A tryptophan, set in a strand with acidic loop residues on one side of the site and basic helix residues on another, was the landmark of this surface. It belonged to our target, the addiction module toxin RelE from the TACK group, and the binder was a nanobody. Every structure and effect described here came from computer prediction, not from measurement.

The target sequence was: MSYRLETTRKFEKGFRKLASDLKRRVDKEVRLLETQPYSGKRLRGEFEGSFSLRLGDYRVIYWVDEFAKRIILLTVAHRRRVYE

The starting nanobody was: QVQLQESGGGLVQAGGSLRLSCAASGSNFIILKMGWYRQAPGKEREFVAGILYDGRATYADSVKGRFTISRDNAKNTVYLQMNSLKPEDTAVYYCAVRVIYYDSSEGQFEGLYRYWGQGTQVTVSS

Predicted complex (target, then binder):
């Protein structure tokens, strides 16, 4: 079963700020979500319903749209800023 | 843009019940979570209850067992049934939603946003 990745403007903005090696690592890790959509950490509280991938000090926040079989990439940022 | 309309507030004696409702309207969004917050005079706004699109509900400890949140996804409406009300529940109650906004002019999702209603007063007399 395969999910389609979709980005948001906020994710793309955060992604463009990343160093080249981190861009490649993020790209590799988010592609794994296409077949492992629930491998991220389920978030609680205000962001409940979303998931987080950890890449060192950075986090990718995403949502799984089961009806459309897609992953919406919501943001990527340093862990201190990602939930802002 | 999301617009929220709350209703159902009012004055009630301690031990009584009220039912709040909040309808979300607008276009170009996916609702992830709807919920209720409250703010009493001189205090910080605090979480009361929330419900995910799939029906999972969470509650603040102070209201568990007395308040029940429910949803009607067809109407984008959330309800808060408040039973066994206490004077400490007196506050302005705000509906809130978390959405993913879609910008149709750009053909792209923008990101995750949170919208607030204008609030409805609940007053519980002793």

Numbering ran sequentially along each chain, without an antibody scheme. The nanobody's CDR1 and CDR2 loops lay around the target's Trp63 and Glu48, while CDR3 reached from target Glu46 across to Arg9. Each step mutated the baseline, meaning the best nanobody so far.

The first step changed Leu32 to Phe, Tyr53 to Ile and Glu110 to Tyr. Leu32 had rested on the target's Trp63, Tyr53 had no regular partner, and Glu110 had a salt bridge to target Arg9 and a backbone hydrogen bond to Lys10. Given these mutations, the model expected greatly diminished binding. Phe32 spread onto target Gly49 and Ser50 and Ile53 grazed Trp63, but Tyr110 lost both polar links, which probably outweighed the added packing.

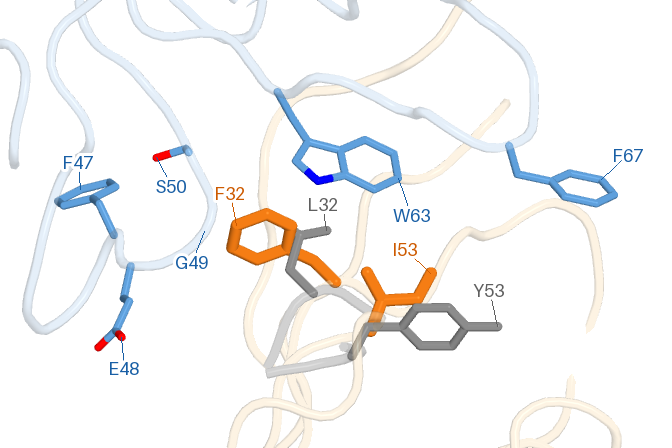
Leu32 to Phe and Tyr53 to Ile near target Gly49 and Trp63, with old side chains gray, new ones orange and target residues blue. Each close-up shows one of several predicted models, with close polar atoms joined by dashes; the text goes by what most predictions agree on, which may be fewer bonds.

Next came Gly111 to Thr and Arg114 to Trp. The glycine had brushed the target's Thr8, and the arginine had paired with its Glu46. Upon mutation, the complex was predicted to form far less readily. The model could not place the nanobody reliably, so crowding at 111 and a lost charge pair remained guesses.

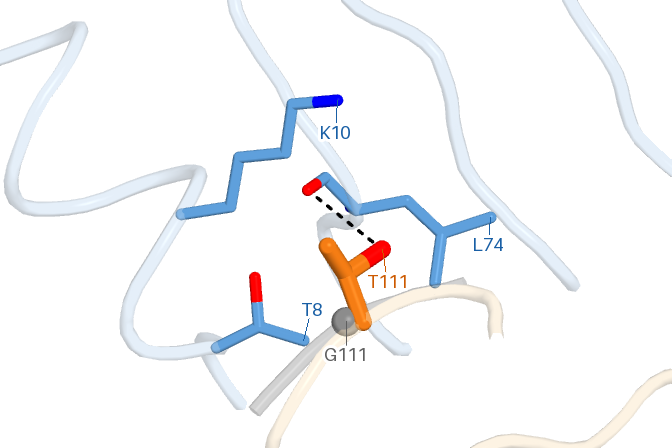
Gly111 to Thr, with target Thr8, Lys10 and Leu74.

Step three changed Ile30, which lay on the target's Trp63, to Phe, and Leu52, which covered its Glu48 and Gly49, to Gly. In silico, affinity fell sharply. Phe30 still met Trp63, but Gly52 held nothing, and binder Ile100 left target Ile72. Stripping the side chain from 52 plausibly cost more than a new salt bridge from binder Asp54 to target Arg42 repaid.

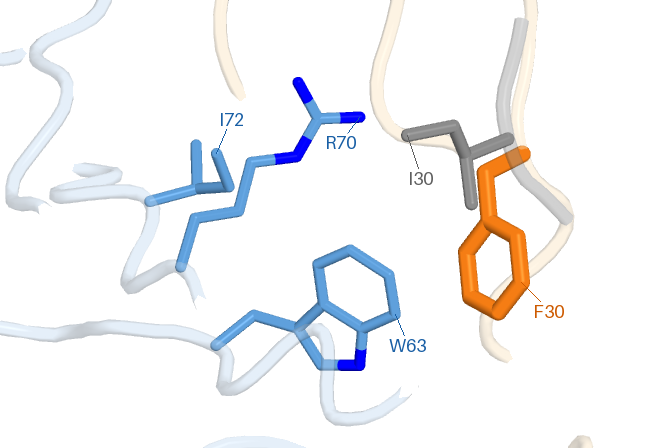
Ile30 to Phe, with target Trp63, Arg70 and Ile72.

Step four combined Ile100 to Tyr with Gly111 to Leu. Ile100 had nestled among the target's Trp63, Ile72 and Leu74, with Gly111 just reaching Thr8. Applied to the baseline, the pair strongly disfavored predicted binding. No trustworthy arrangement emerged, perhaps because one or both larger side chains lacked room.

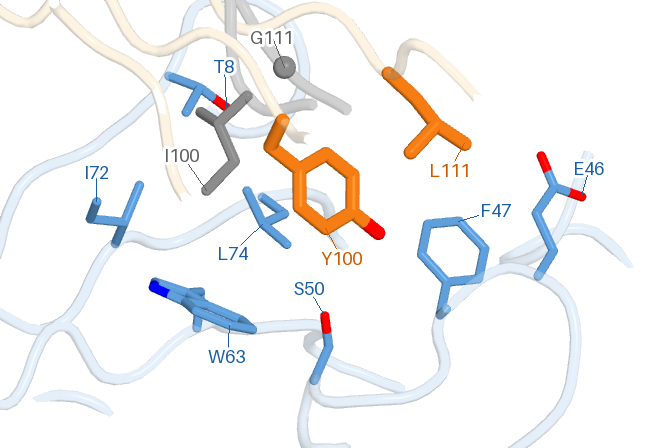
Ile100 to Tyr and Gly111 to Leu, with target Thr8, Trp63, Ile72 and Leu74.

Then came Lys33 to His, Arg56 to Trp and Phe109 to His. Both basic residues had formed salt bridges with the target's Glu48, while Phe109 lay against its Thr8, Arg70 and Ile72. Given this trio, the model expected much weaker binding. His109 gained a hydrogen bond to target Glu6, but His33 and Trp56 found no lasting contact. Leaving Glu48 without either positive partner was a likely cost.

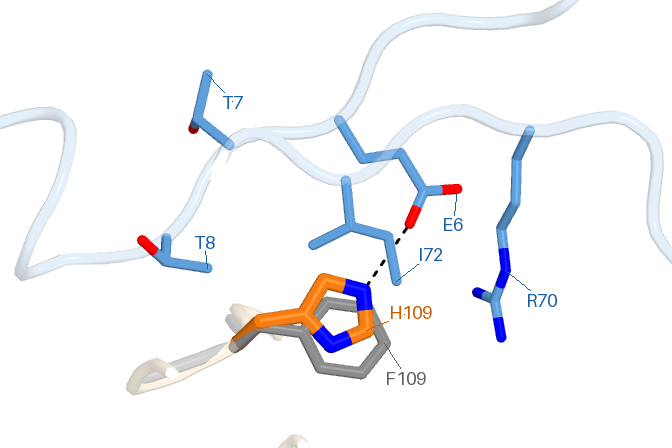
Phe109 to His, with target Glu6, Thr8, Arg70 and Ile72.

Step six changed Leu52 to Val, Tyr53 to Ala and Gly111 to Asp. Leu52 had covered target Glu48 and Gly49, Tyr53 was unengaged, and Gly111 skimmed target Thr8. The modelled complex formed much less readily. Val52 kept its partners and Asp111 reached target Lys10, but binder Arg56 lost its salt bridge and Ile100 came away from target Trp63 and Leu74. The harm may therefore have been indirect.

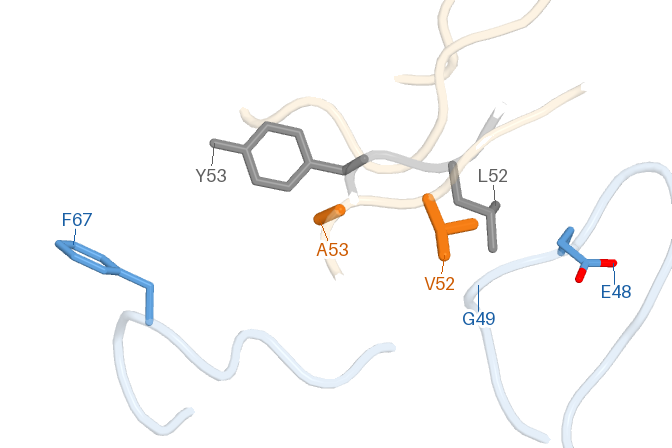
Leu52 to Val and Tyr53 to Ala, with target Glu48, Gly49 and Phe67.

Step seven changed Leu32, on the target's Trp63, to Val, and Glu106, against its Arg9, to Ala. In silico, affinity rose, and this became the baseline. Val32 still met Trp63, Ala106 hardly reached Arg9, and binder Phe109 gained packing on target Glu6. Smaller side chains may have let the loops settle, though neither mutation could be credited alone.

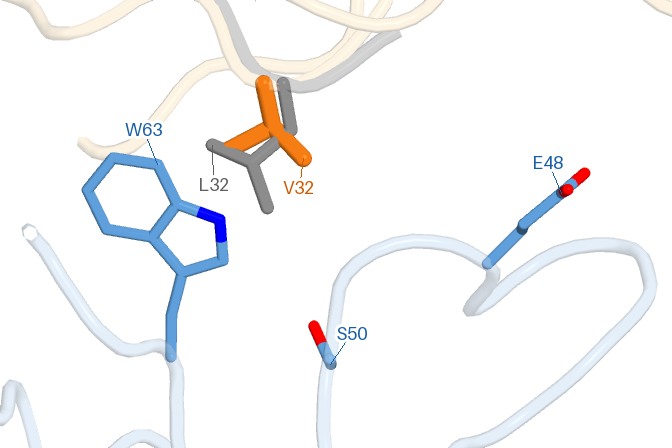
Leu32 to Val, with target Glu48, Ser50 and Trp63.

Step eight brought Tyr53 to Ala, Arg98 to Leu and Ile100 to Leu. Tyr53 was still free, Arg98 held the target's Glu46 by charge and a hydrogen bond, and Ile100 touched its Trp63, Ile72 and Leu74. Applied to the baseline, the set disfavored computed binding. Leu98 could make neither polar link, and Leu100 missed Leu74, suggesting that charge at 98, branching at 100, or both mattered.

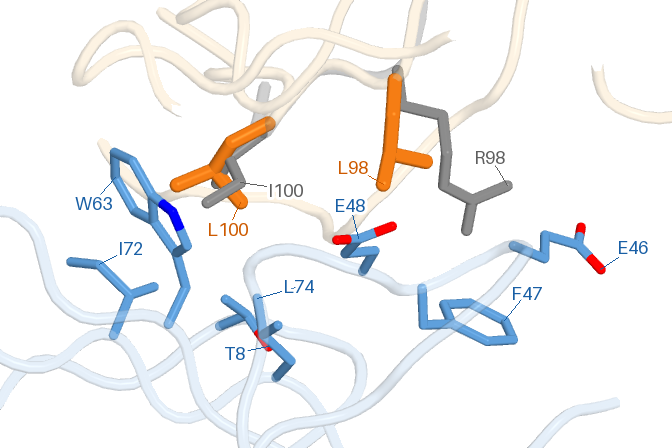
Ile100 to Leu and Arg98 to Leu, with target Glu46, Trp63, Ile72 and Leu74.

Step nine changed Arg56 to Leu and Ala106 to Trp. Arg56 sat near the target's similarly charged Arg42, and Ala106 at the fringe of its Arg9. Given both mutations, the model expected diminished binding. Leu56 only grazed target Arg42 and Glu48, and Trp106 found no partner. Removing a repulsion might have helped, so the contacts did not explain this result.

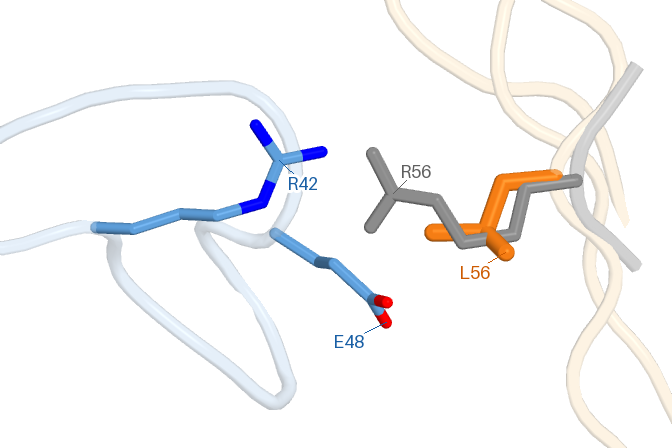
Arg56 to Leu, with target Arg42 and Glu48.

Step ten made Ala57 to Thr, Tyr101 to Leu and Glu110 to Asp. Only Glu110 had been engaged, with the target's Arg9 and Lys10. Upon these mutations, the complex was predicted to form more readily, and all three were carried forward. Thr57 and Leu101 stayed off the target, while Asp110 kept the salt bridge and now made backbone hydrogen bonds to both Arg9 and Lys10. The shorter acid may have allowed closer backbone pairing, though it was never tested alone.

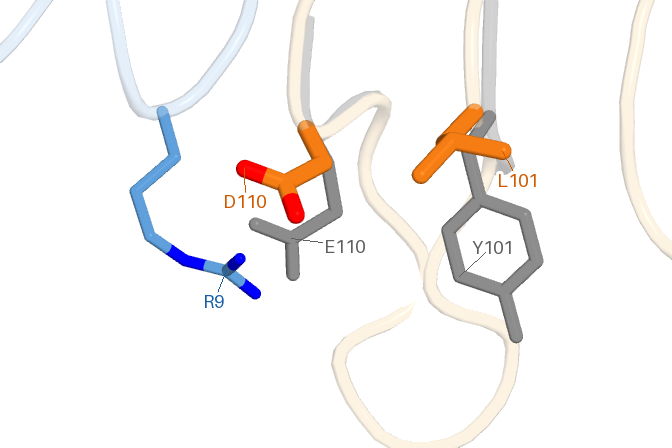
Glu110 to Asp and Tyr101 to Leu, with target Arg9.

Next were Phe109 to Tyr, Gly111 to Ser and Arg114 to Ser. On the target, Phe109 had contacted Thr8, Arg70 and Ile72, Gly111 had brushed Thr8 and Lys10, and Arg114 had paired with Glu46. In silico, affinity was about the same, and the baseline stayed. Tyr109 hydrogen-bonded to Arg70 and Ser111 leaned on Lys10, but Ser114 let go of Glu46. Gains and losses may have cancelled.

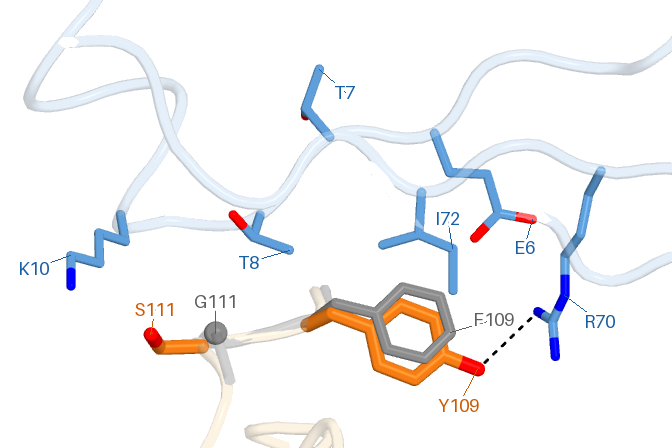
Phe109 to Tyr and Gly111 to Ser, with target Thr8, Lys10 and Arg70.

Step twelve changed Ile30 to Tyr, Arg98 to Phe and Asp110 to Thr. Ile30 had rested on the target's Trp63, while Arg98 and Asp110 formed salt bridges with its Glu46 and Arg9 respectively. Applied to the baseline, these mutations disfavored predicted binding. Tyr30 left Trp63 and both bridges vanished, as did the one from binder Lys33 to target Glu48. Phe98 lay against Glu46, but packing seemed a poor substitute for charge.

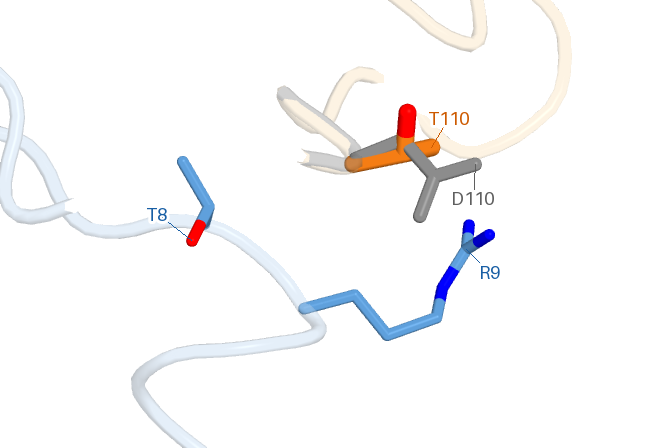
Asp110 to Thr, with target Thr8 and Arg9.

Step thirteen made Lys33 to Ile, Phe109 to Asp and Leu112 to Ser. Lys33 had held the target's Gly45 and Glu48, Phe109 the patch around its Ile72, and Leu112 its Leu74. Given these, the model expected severely diminished binding. Ile33 and Asp109 lost contact, Ser112 scarcely reached target Glu46, and the nanobody shifted. Removing a charge and two hydrophobic supports together probably left too little to fix it in place.

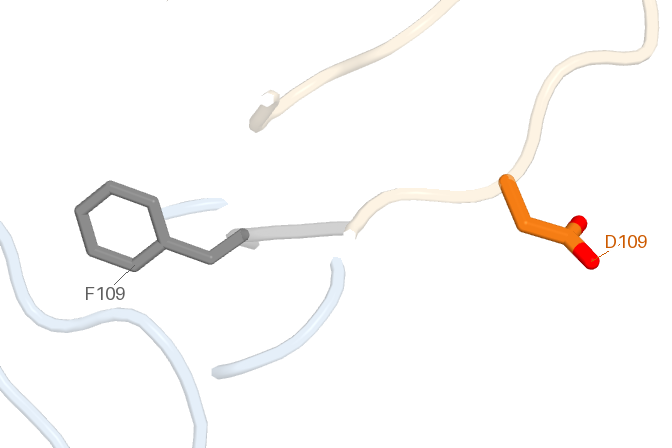
Phe109 to Asp, with the old binder laid onto the new pose and no target residue near enough to draw.

Then came Lys33 to Gln, Asp103 to Trp and Phe109 to Tyr. Lys33 and Asp103 had been paired with the target's Glu48 and Arg9 respectively, and Phe109 occupied its usual patch. Upon mutation, the modelled complex formed less readily. Tyr109 again bonded to target Arg70, but Gln33 only skimmed Glu48 and Trp103 merely lay against Arg9. The two missing salt bridges were the likeliest explanation.

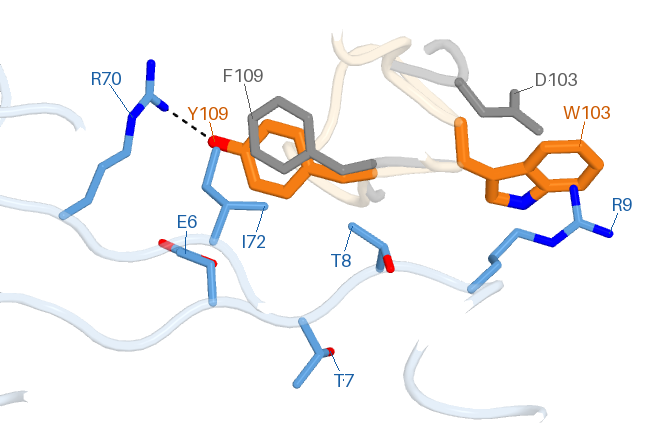
Phe109 to Tyr and Asp103 to Trp, with target Arg9, Arg70 and Ile72.

Step fifteen combined Ile31 to Ala, Phe109 to Tyr and Gly111 to Ser. Ile31 had no regular partner, Phe109 lay on target Thr8, Arg70 and Ile72, and Gly111 bordered Thr8 and Lys10. In silico, affinity increased, giving a new baseline. Tyr109 hydrogen-bonded to Arg70 and Ser111 met Lys10, as in step eleven. This time binder Arg114 was retained, which may have let those gains show, although Ala31 could also have contributed.

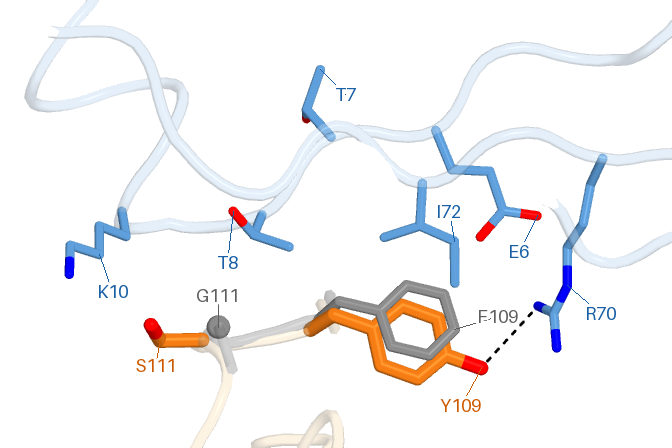
Phe109 to Tyr and Gly111 to Ser, with target Lys10, Arg70 and Ile72.

Step sixteen changed Arg56 to Gln and Tyr109 to Thr. Arg56 had pressed against the target's Arg42, while Tyr109 engaged its Thr8, Arg9, Arg70 and Ile72. Applied to the baseline, the pair heavily disfavored computed binding. The model settled on no dependable placement, possibly because threonine was too small to stand in for the ring.

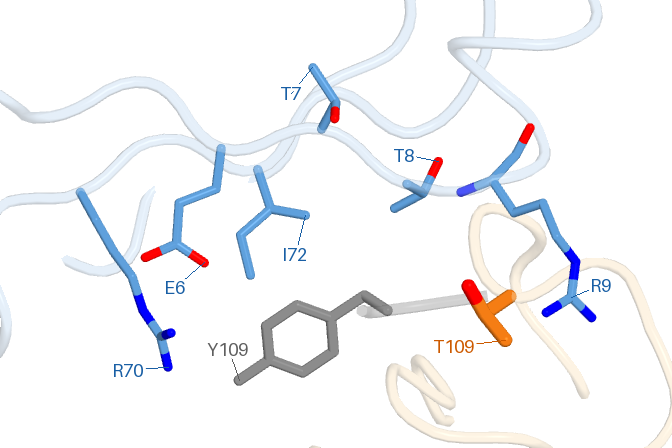
Tyr109 to Thr, laid onto the earlier design's pose, with target Thr8, Arg70 and Ile72.

Step seventeen changed Thr58, hydrogen-bonded to the target's Glu48, to Ala, and Asp103, paired with its Arg9, to Trp. Given these mutations, the model expected far weaker binding. Neither new residue held the target, and binder residues 108, 110 and 111 lost contacts with target Arg9 or Lys10. Asp103 may have helped to steady that stretch of CDR3.

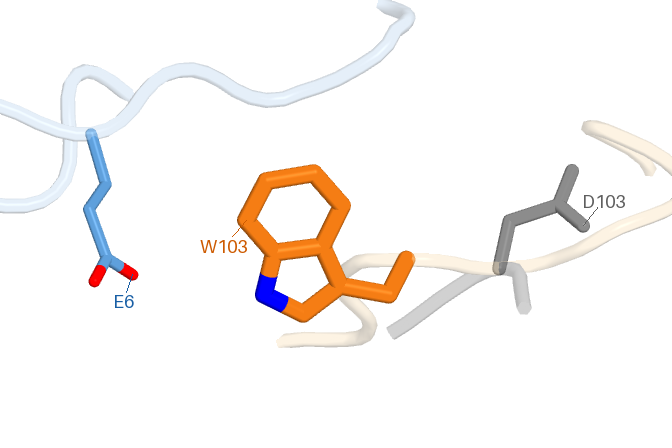
Asp103 to Trp, with the old binder laid onto the new pose and target Glu6 drawn.

Step eighteen made Ile30 to Asn, Ile100 to Leu and Asp103 to Asn. Both isoleucines had touched the target's Trp63, and Asp103 had paired with its Arg9. Upon these changes, the complex was predicted to form much less readily. Asn30 stayed on Trp63, but Leu100 again missed target Leu74 and neutral Asn103 gave up the salt bridge. Similar size apparently could not replace shape and charge.

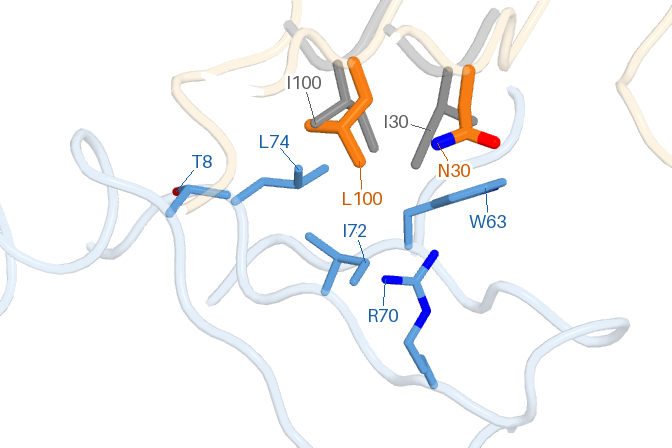
Ile100 to Leu and Ile30 to Asn, with target Trp63, Ile72 and Leu74.

Step nineteen brought Ile30 to Tyr, Arg98 to Met and Asp110 to Ala. The old residues had engaged the target's Trp63, Glu46 and Arg9 respectively. In silico, affinity dropped steeply. Tyr30 gained hydrogen bonds to target Asp65 and Arg70, but Met98 hardly reached Glu46, and Ala110 kept only its backbone bond to target Lys10. The new contacts seemingly could not repay the losses at 98 and 110.

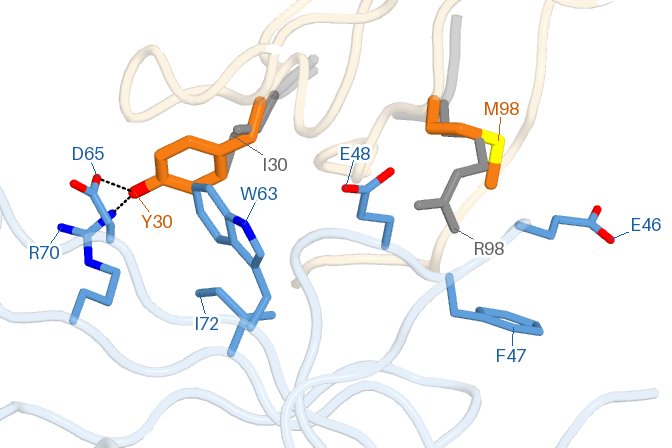
Ile30 to Tyr and Arg98 to Met, with target Glu46, Trp63, Asp65 and Arg70.

The best design was therefore the one from step fifteen, predicted to bind far better than the start. It carried Ile31 to Ala, Leu32 to Val, Ala57 to Thr, Tyr101 to Leu, Glu106 to Ala, Phe109 to Tyr, Glu110 to Asp and Gly111 to Ser.

Its sequence was: QVQLQESGGGLVQAGGSLRLSCAASGSNFIAVKMGWYRQAPGKEREFVAGILYDGRTTYADSVKGRFTISRDNAKNTVYLQMNSLKPEDTAVYYCAVRVILYDSSAGQYDSLYRYWGQGTQVTVSS

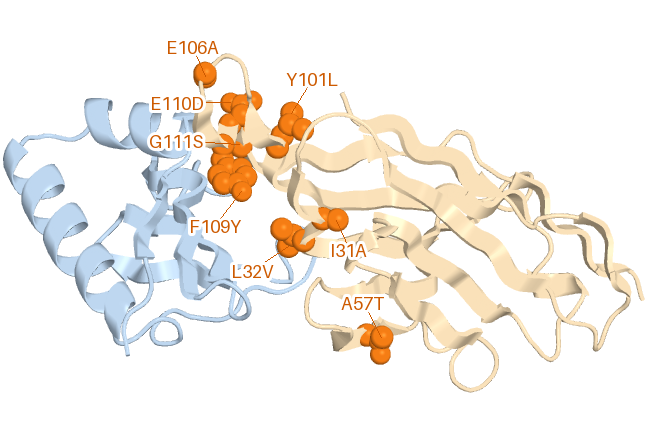
The whole final complex, with the target pale blue, the binder pale orange and side chains that differ from the start as orange spheres.

So what did this target want? Mutations always came in groups, so the lessons for single positions were inferences. Around the target's Trp63, the predictions favored compact, branched hydrophobic residues on the binder: Ile30, Val32 and Ile100, the last also reaching target Ile72 and Leu74. Facing the acidic loop, they favored binder Lys33 and Thr58 at target Glu48, with binder Leu52 packed alongside, and binder Arg98 and Arg114 at target Glu46.

Facing the target's Arg9, they favored aspartates at binder positions 103 and 110, with backbone pairing through 109 and 110. The preferred design had an aromatic ring at 109, a tyrosine able to bond to target Arg70, and a small serine at 111.

The predictions went against designs with anything larger than serine at 111, no ring at 109, or a replacement for Ile100, even leucine. Above all, they favored keeping the charge pairs: no step that replaced a salt-bridging residue with a neutral one improved predicted binding.